Engineer: What surface of the target does the binder cover?

Analyst: A short helical stretch, the strands beside it and a connecting loop, on a bacterial AtuA-like ferredoxin-fold domain-containing protein. All structures and outcomes here are computed, not measured.

Engineer: The target sequence is: MKIALSEIAYARSGDKGSQANIGLIAYNEKGYALLEKKLTLPLLLSYFSPLNPNQIIRYDLPNLLAFNIILKGVLKGGASECLSLDSQGKSLGQALLNLELELTEDERKEASSYKETK

The starting antibody Fv is: VH: EVQLQQSGAELARPGASVKLSCKASGYDFTEYYIQWVKQRPGQGLEWIGAIFPKDGVTRYIQNFKGKATLTADKSSSTAYMQLSSLASEDSAVYYCARLETTPKSQYIGYWGQGTSVTVSS VL: DIVMTQSPASLSMAIGEKVTIRCITSTDVENYLNWYQQKPGEPPKLLISEASKLRPGVPSRFSSSGYGTDFVFTIENMLSEDVADYYCLQYDLRQQTFGGGTKLEIK

The predicted pose of the binder on its target:
Amino acid sequence: MKIALSEIAYARSGDKGSQANIGLIAYNEKGYALLEKKLTLPLLLSYFSPLNPNQIIRYDLPNLLAFNIILKGVLKGGASECLSLDSQGKSLGQALLNLELELTEDERKEASSYKETK
Amino acid sequence: EVQLQQSGAELARPGASVKLSCKASGYDFTEYYIQWVKQRPGQGLEWIGAIFPKDGVTRYIQNFKGKATLTADKSSSTAYMQLSSLASEDSAVYYCARLETTPKSQYIGYWGQGTSVTVSS
Amino acid sequence: DIVMTQSPASLSMAIGEKVTIRCITSTDVENYLNWYQQKPGEPPKLLISEASKLRPGVPSRFSSSGYGTDFVFTIENMLSEDVADYYCLQYDLRQQTFGGGTKLEIK
């Protein structure tokens, strides 16, 4: 079944020069493991292709159950020149949360539980 | 084992179209980009474009926009490239290849055997 | 478009000699550059990724260095099995570009 990332994770985003960064934080360890396996670079490249990035990098932060996703070359002239993004870059975080993954019913239930923090 | 099996040689007349196929096996076809590369006889390699089979999203280098059209059929795990308005410079071997990725890097890893296209009057 | 200048176009070397191939890019590609080997009748084979990372199973006599616009590929102690065409490839997500190639032969 198709599940939006918002069901298993929280996101926030910002910018630095011409690049955007998205922090994606899973609610729990099951969600993190699913994202690590399924949120692949090809999927991200395809999803963000309308922004025409020159590179995408996914940094894995397993101790925080999080990822830092960098989109290079997407904020030409800063955030104000990208009409599909707001000036603070927060629409990129929300856009990522709308990305859909194919999960089983059990995977969805396990990954959408209350997040566990250490 | 990952395999990309390409269709057989094509002989075409100038102005015609051909459709090349690339059948994937040994992996989840929907999870990897398929790249296409041209090599004219005795010449170097030329990147054409790529398709992501899961959603059909494509990219082309400028020289091949309007010349090449990339499609994918998820049910048969087959990628296609159609070449239109064939001319003598389109005579080449065409490779399909799977894009390999890590979180930080990309490379063209698994290649098909190539399909020869000959355009003759 | 990114222009890739690969030199030399052809090279004849004796067995045991050092091979050097250079690749110059028209724009800064950081370390997003790969090296491929192609033997007659075969598709290309990846030897080096990320400008300098030797791929598993590739002999250690192969190496490369560089960053930005200037990259050097080296074979120490050439063997007869190294006769092939060699290509650099830059991989920007908007486009990918091969160098013109280097034909390596035995003297």

Numbering runs sequentially along each chain. Binder residues carry VH or VL, and the others are the target's.

Take VH F52L with VL Y32M and VL L93M. VH F52 rests on P42, L43 and S46, and VL Y32 on Q55. VL L93 contacts L45, N54, Q55 and I56, with a backbone hydrogen bond to N54. Would you expect these changes to destabilise the complex?

Analyst: Yes, it is likely destabilised severely. No reliable pose emerges. Losing two aromatic rings may remove too much packing, but no single change can be blamed.

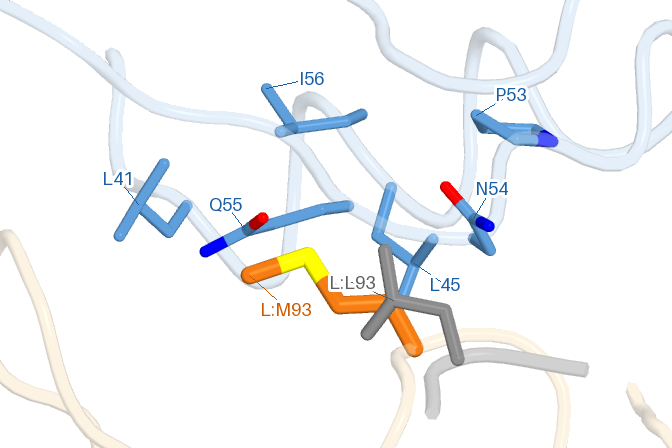
VL L93M beside target L45, N54, Q55 and I56, with the old side chain gray, the new one orange and the target blue. Here and below, any dashes link polar atoms that lie close in one sampled model; the text counts only contacts that most of the models share.

Engineer: From the start again, take VH F52Y, VH P103N and VL Y91L. VH F52 covers the helix, VH P103 lies against R58 with a backbone-to-backbone bond, and the VL Y91 backbone bonds to Q55. How does recognition change?

Analyst: Predicted recognition improves, making this variant the current lead. Those contacts all persist, and VH N103 adds a hydrogen bond to D60. Its amide can donate where proline cannot, which may help, though the three changes share the credit.

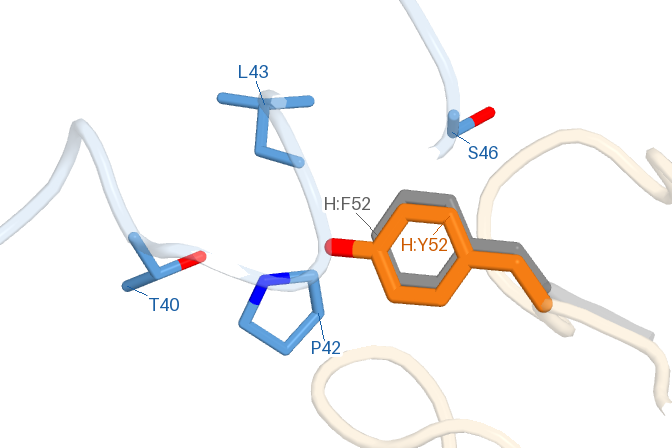
VH F52Y beside target P42, L43 and S46.

Engineer: VH Y52 now sits on P42, L43 and S46. Which direction does binding move with VH Y52W?

Analyst: Downward, in the prediction. Tryptophan touches the same residues, so the contacts don't explain the drop. Its larger ring may fit less comfortably.

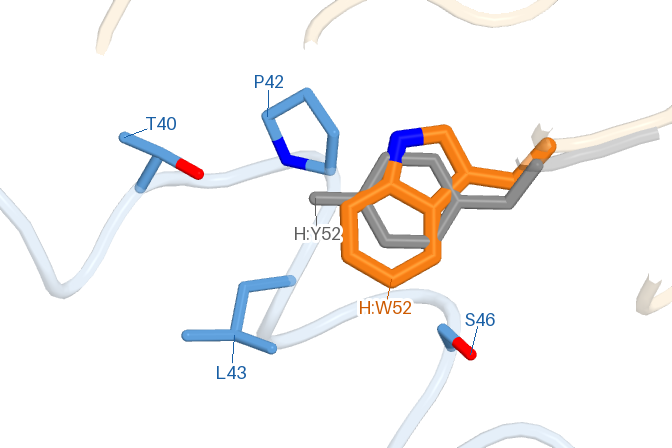
VH Y52W beside target P42, L43 and S46.

Engineer: Consider VH Y52Q, VH D55A and VH N103P. VH Y52 covers the helix, VH D55 hydrogen-bonds to S46, and VH N103 engages R58 and D60. Is this variant stronger or weaker than the current lead?

Analyst: Predicted to be far weaker, with no dependable placement on the target. Removing a ring and two hydrogen-bonding side chains together probably costs too much.

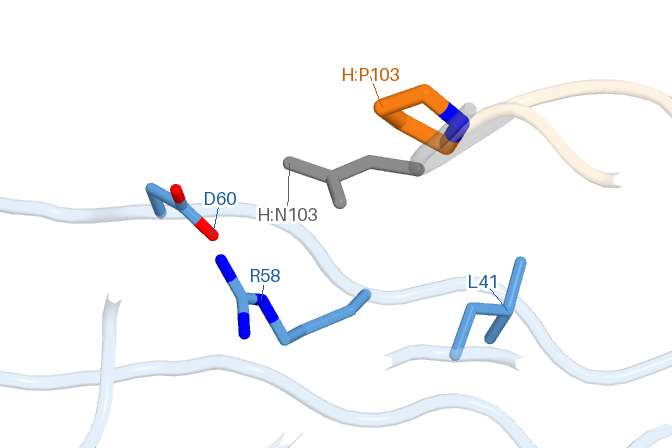
VH N103P with target L41, R58 and D60.

Engineer: VH T102 grazes L41, VH N103 holds R58 and D60, and VL R94 lies along N52, P53 and N54. With VH T102V, VH N103W and VL R94T, should we expect improvement?

Analyst: No, expect a steep decline. VH V102 has no stable contact, VH W103 only brushes L41, and VL T94 keeps just N52. VH K104 gains packing on Y59 and VL D92 a bond to N54, but these apparently cannot offset the losses at both edges of the site.

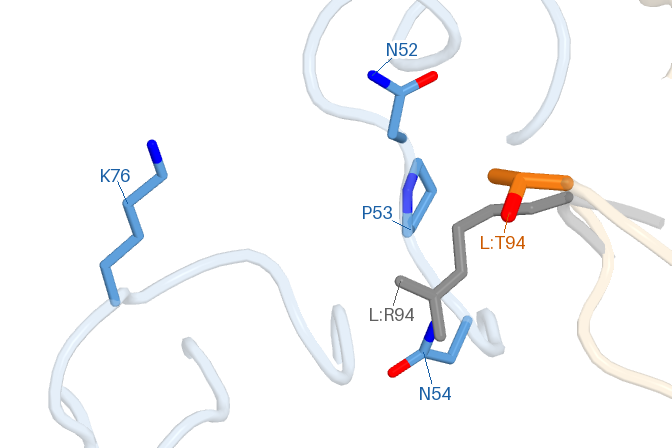
VL R94T beside target N52, P53 and N54.

Engineer: VL E30 forms a salt bridge with K72, VL D92 touches N54, and VL R94 covers N52 to N54. Would VL E30D, VL D92L and VL R94G destabilise the complex?

Analyst: Yes, it is likely destabilised. The salt bridge survives and VL L92 reaches both N54 and Q55, but VL G94 loses contact. Glycine has no side chain to pack and loosens the backbone, making it a plausible, unproven cause.

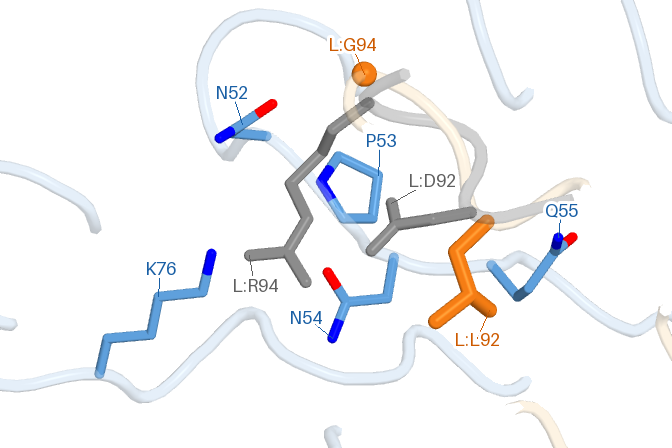
VL R94G and VL D92L beside target N52, P53, N54 and Q55.

Engineer: VH Y33 packs against P42 and L45 and bonds to the S46 backbone. VL Y32 meets Q55, and VL R94 the target's loop. How do VH Y33M, VL Y32G and VL R94A alter recognition?

Analyst: Predicted recognition worsens greatly. VH M33 keeps only P42, VL G32 loses contact, and VL A94 just skims P53 and N54. VL L91 and VL L93 also let go of Q55, suggesting that the large side chains support their neighbours.

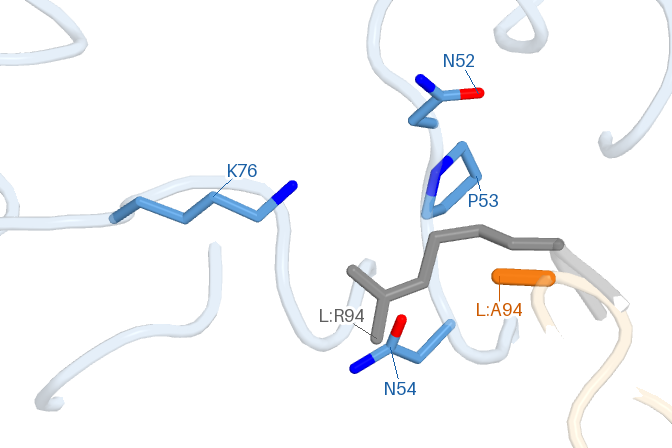
VL R94A beside target N52, P53 and N54.

Engineer: VL L91 bonds to Q55 through its backbone. Which way does binding move with VL L91N?

Analyst: Nowhere; predicted binding stays about flat, so leucine remains. The backbone bond persists, and another uncharged side chain of similar size seems able to support it.

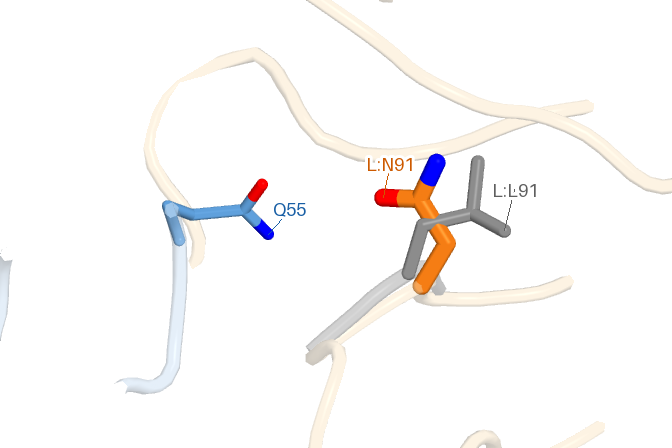
VL L91N beside target Q55.

Engineer: VH T102 makes only glancing contact with L41. Is the VH T102I variant stronger or weaker than the current lead?

Analyst: Weaker, as modelled. Isoleucine finds no lasting contact. VH K104 picks up Y59, but VH N103 loses its R58 packing and D60 bond, and VH Y33 its bond to S46. Threonine may help shape CDR-H3 so that other residues reach the target.

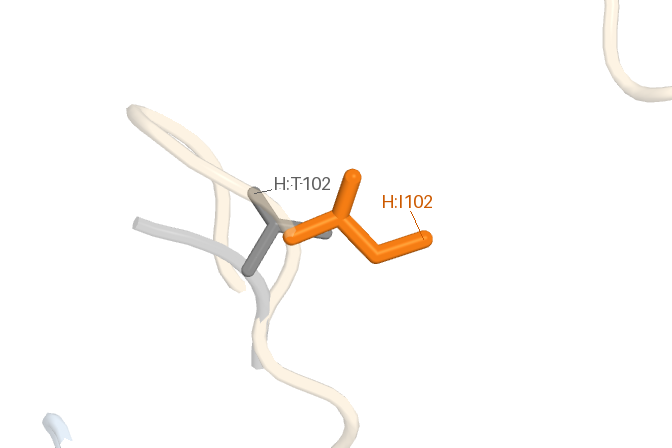
Close-up of VH T102I, with no target residue near enough to draw.

Engineer: VH Y52 rests on the helix, VL Y32 on Q55, and VL R94 on N52 to N54. Should VH Y52T, VL Y32R and VL R94K improve the binder?

Analyst: No, expect a large decline, with no trustworthy pose. Lysine preserves arginine's charge, but two aromatic faces disappear alongside it, which may be the greater cost.

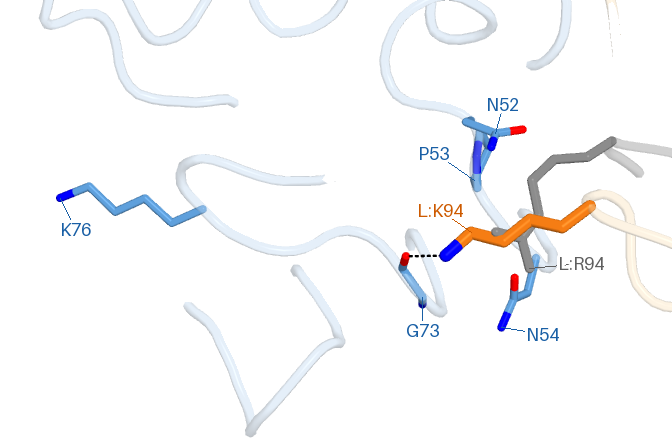
VL R94K with target N52, P53, N54 and K76.

Engineer: Neither VH G109 nor VL L33 steadily touches the target. Would VH G109L with VL L33F destabilise the complex?

Analyst: No, it is likely stabilised, and this becomes the current lead. Neither new residue makes steady contact, but VH K104 now packs against I57 and Y59. The added bulk may reposition the binder's loops, an indirect effect that could come from either change or both.

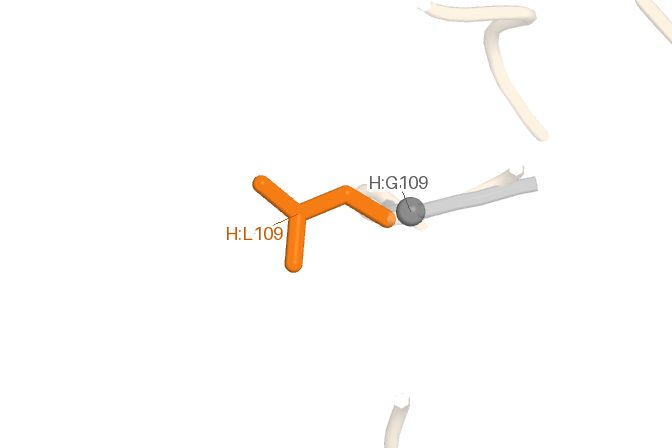
Close-up of VH G109L, with no target residue near enough to draw.

Engineer: VH N103 engages R58 and D60, VL Y32 touches Q55, and VL R94 lines the target's loop. How do VH N103P, VL Y32N and VL R94L alter recognition?

Analyst: Predicted recognition worsens sharply, and the pose is uncertain. Proline cannot replace the D60 bond, yet the starting design docks with it, so the VL changes probably contribute.

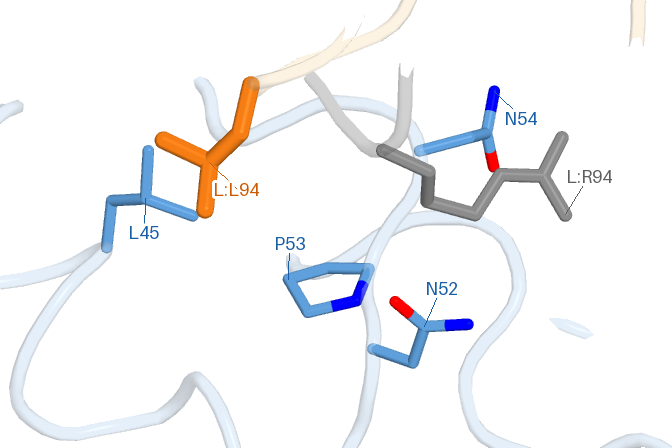
VL R94L, laid onto the earlier design's pose, with target L45, N52, P53 and N54.

Engineer: VH Y33 lies on P42 and L45 and bonds to the S46 backbone. Which direction does binding move with VH Y33W?

Analyst: Upward, in the prediction, giving a new current lead. Tryptophan packs against P42, L45 and S46, and its hydrogen bond goes to the P42 backbone. The broader ring seems to cover the helix better while still supplying a donor.

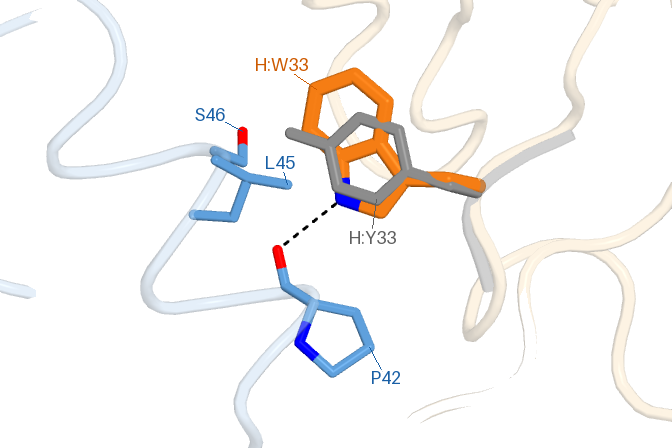
VH Y33W beside target P42, L45 and S46.

Engineer: VL Y32 leans on Q55. Is the VL Y32F variant stronger or weaker than the current lead?

Analyst: Neither; it is predicted to be about on par, and tyrosine stays. Phenylalanine keeps Q55 and adds I57, suggesting that the hydroxyl matters little.

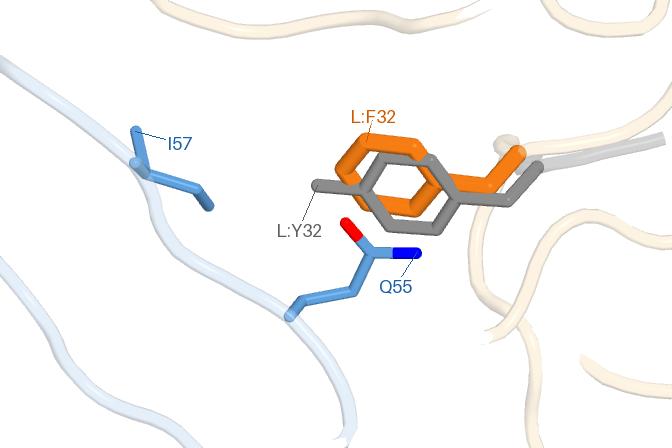
VL Y32F beside target Q55 and I57.

Engineer: VH Y52 contacts P42, L43 and S46. Should we expect VH Y52F to improve the binder?

Analyst: No, expect no meaningful change, so the current lead stands. The contacts are the same. This suggests the earlier gain involving VH F52Y owes more to VH P103N, VL Y91L or both.

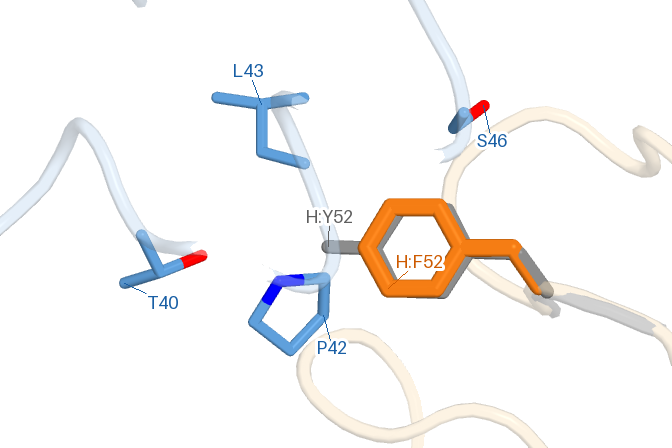
VH Y52F beside target P42, L43 and S46.

Engineer: VL E30 pairs with K72, the VL L91 backbone bonds to Q55, and VL D92 touches N54. Would VL E30Y, VL L91D and VL D92S destabilise the complex?

Analyst: Yes, it is likely destabilised. VL S92 adds a hydrogen bond to N54, but VL Y30 only grazes K72, VL D91 loses Q55, and VL R94 slips off N54. The missing salt bridge and a new charge at VL 91 are both plausible costs.

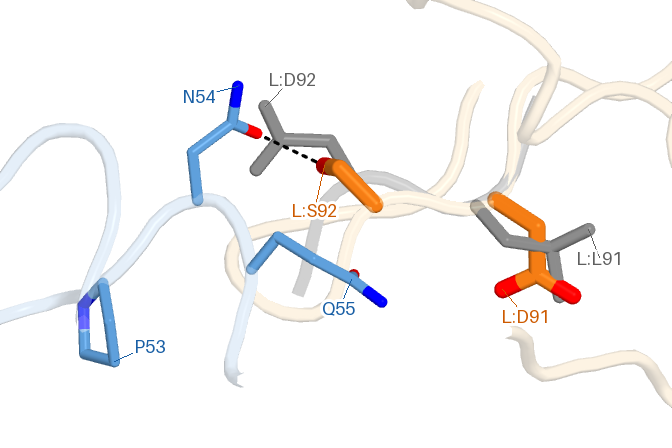
VL D92S and VL L91D beside target P53, N54 and Q55.

Engineer: Which design is best overall?

Analyst: The one carrying VH Y33W, VH F52Y, VH P103N, VH G109L, VL L33F and VL Y91L. It is predicted to bind far better than the start, with a confidently modelled interface.

Its sequence is: VH: EVQLQQSGAELARPGASVKLSCKASGYDFTEYWIQWVKQRPGQGLEWIGAIYPKDGVTRYIQNFKGKATLTADKSSSTAYMQLSSLASEDSAVYYCARLETTNKSQYILYWGQGTSVTVSS VL: DIVMTQSPASLSMAIGEKVTIRCITSTDVENYFNWYQQKPGEPPKLLISEASKLRPGVPSRFSSSGYGTDFVFTIENMLSEDVADYYCLQLDLRQQTFGGGTKLEIK

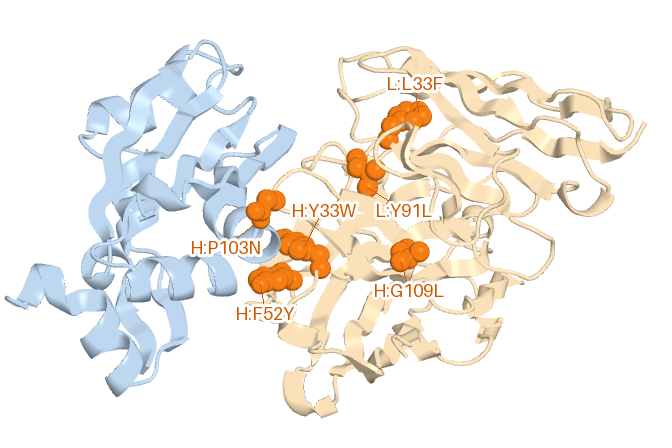
The whole final complex, with the target pale blue, the binder pale orange and side chains that differ from the start as orange spheres.

Engineer: What does this target want from a binder?

Analyst: On the helix from P42 to S46, the predictions favor tryptophan at VH 33 and tyrosine or phenylalanine at VH 52, with VH D55 bonding to S46. Along the strand, they favor backbone pairing from VL L93 to N54 and from VH N103 to R58, with that asparagine also reaching D60.

The favored designs keep an aromatic ring at VL 32 and an uncharged VL 91 by Q55, an acid at VL 30 facing K72, and arginine at VL 94 over N52 to N54. They also carry VH L109 and VL F33 behind the interface.

The predictions argue against tryptophan at VH 52 and isoleucine at VH 102. Variants that drop the aromatic rings or replace VL R94 also fare poorly, though those changes always come with others, so their separate costs remain uncertain.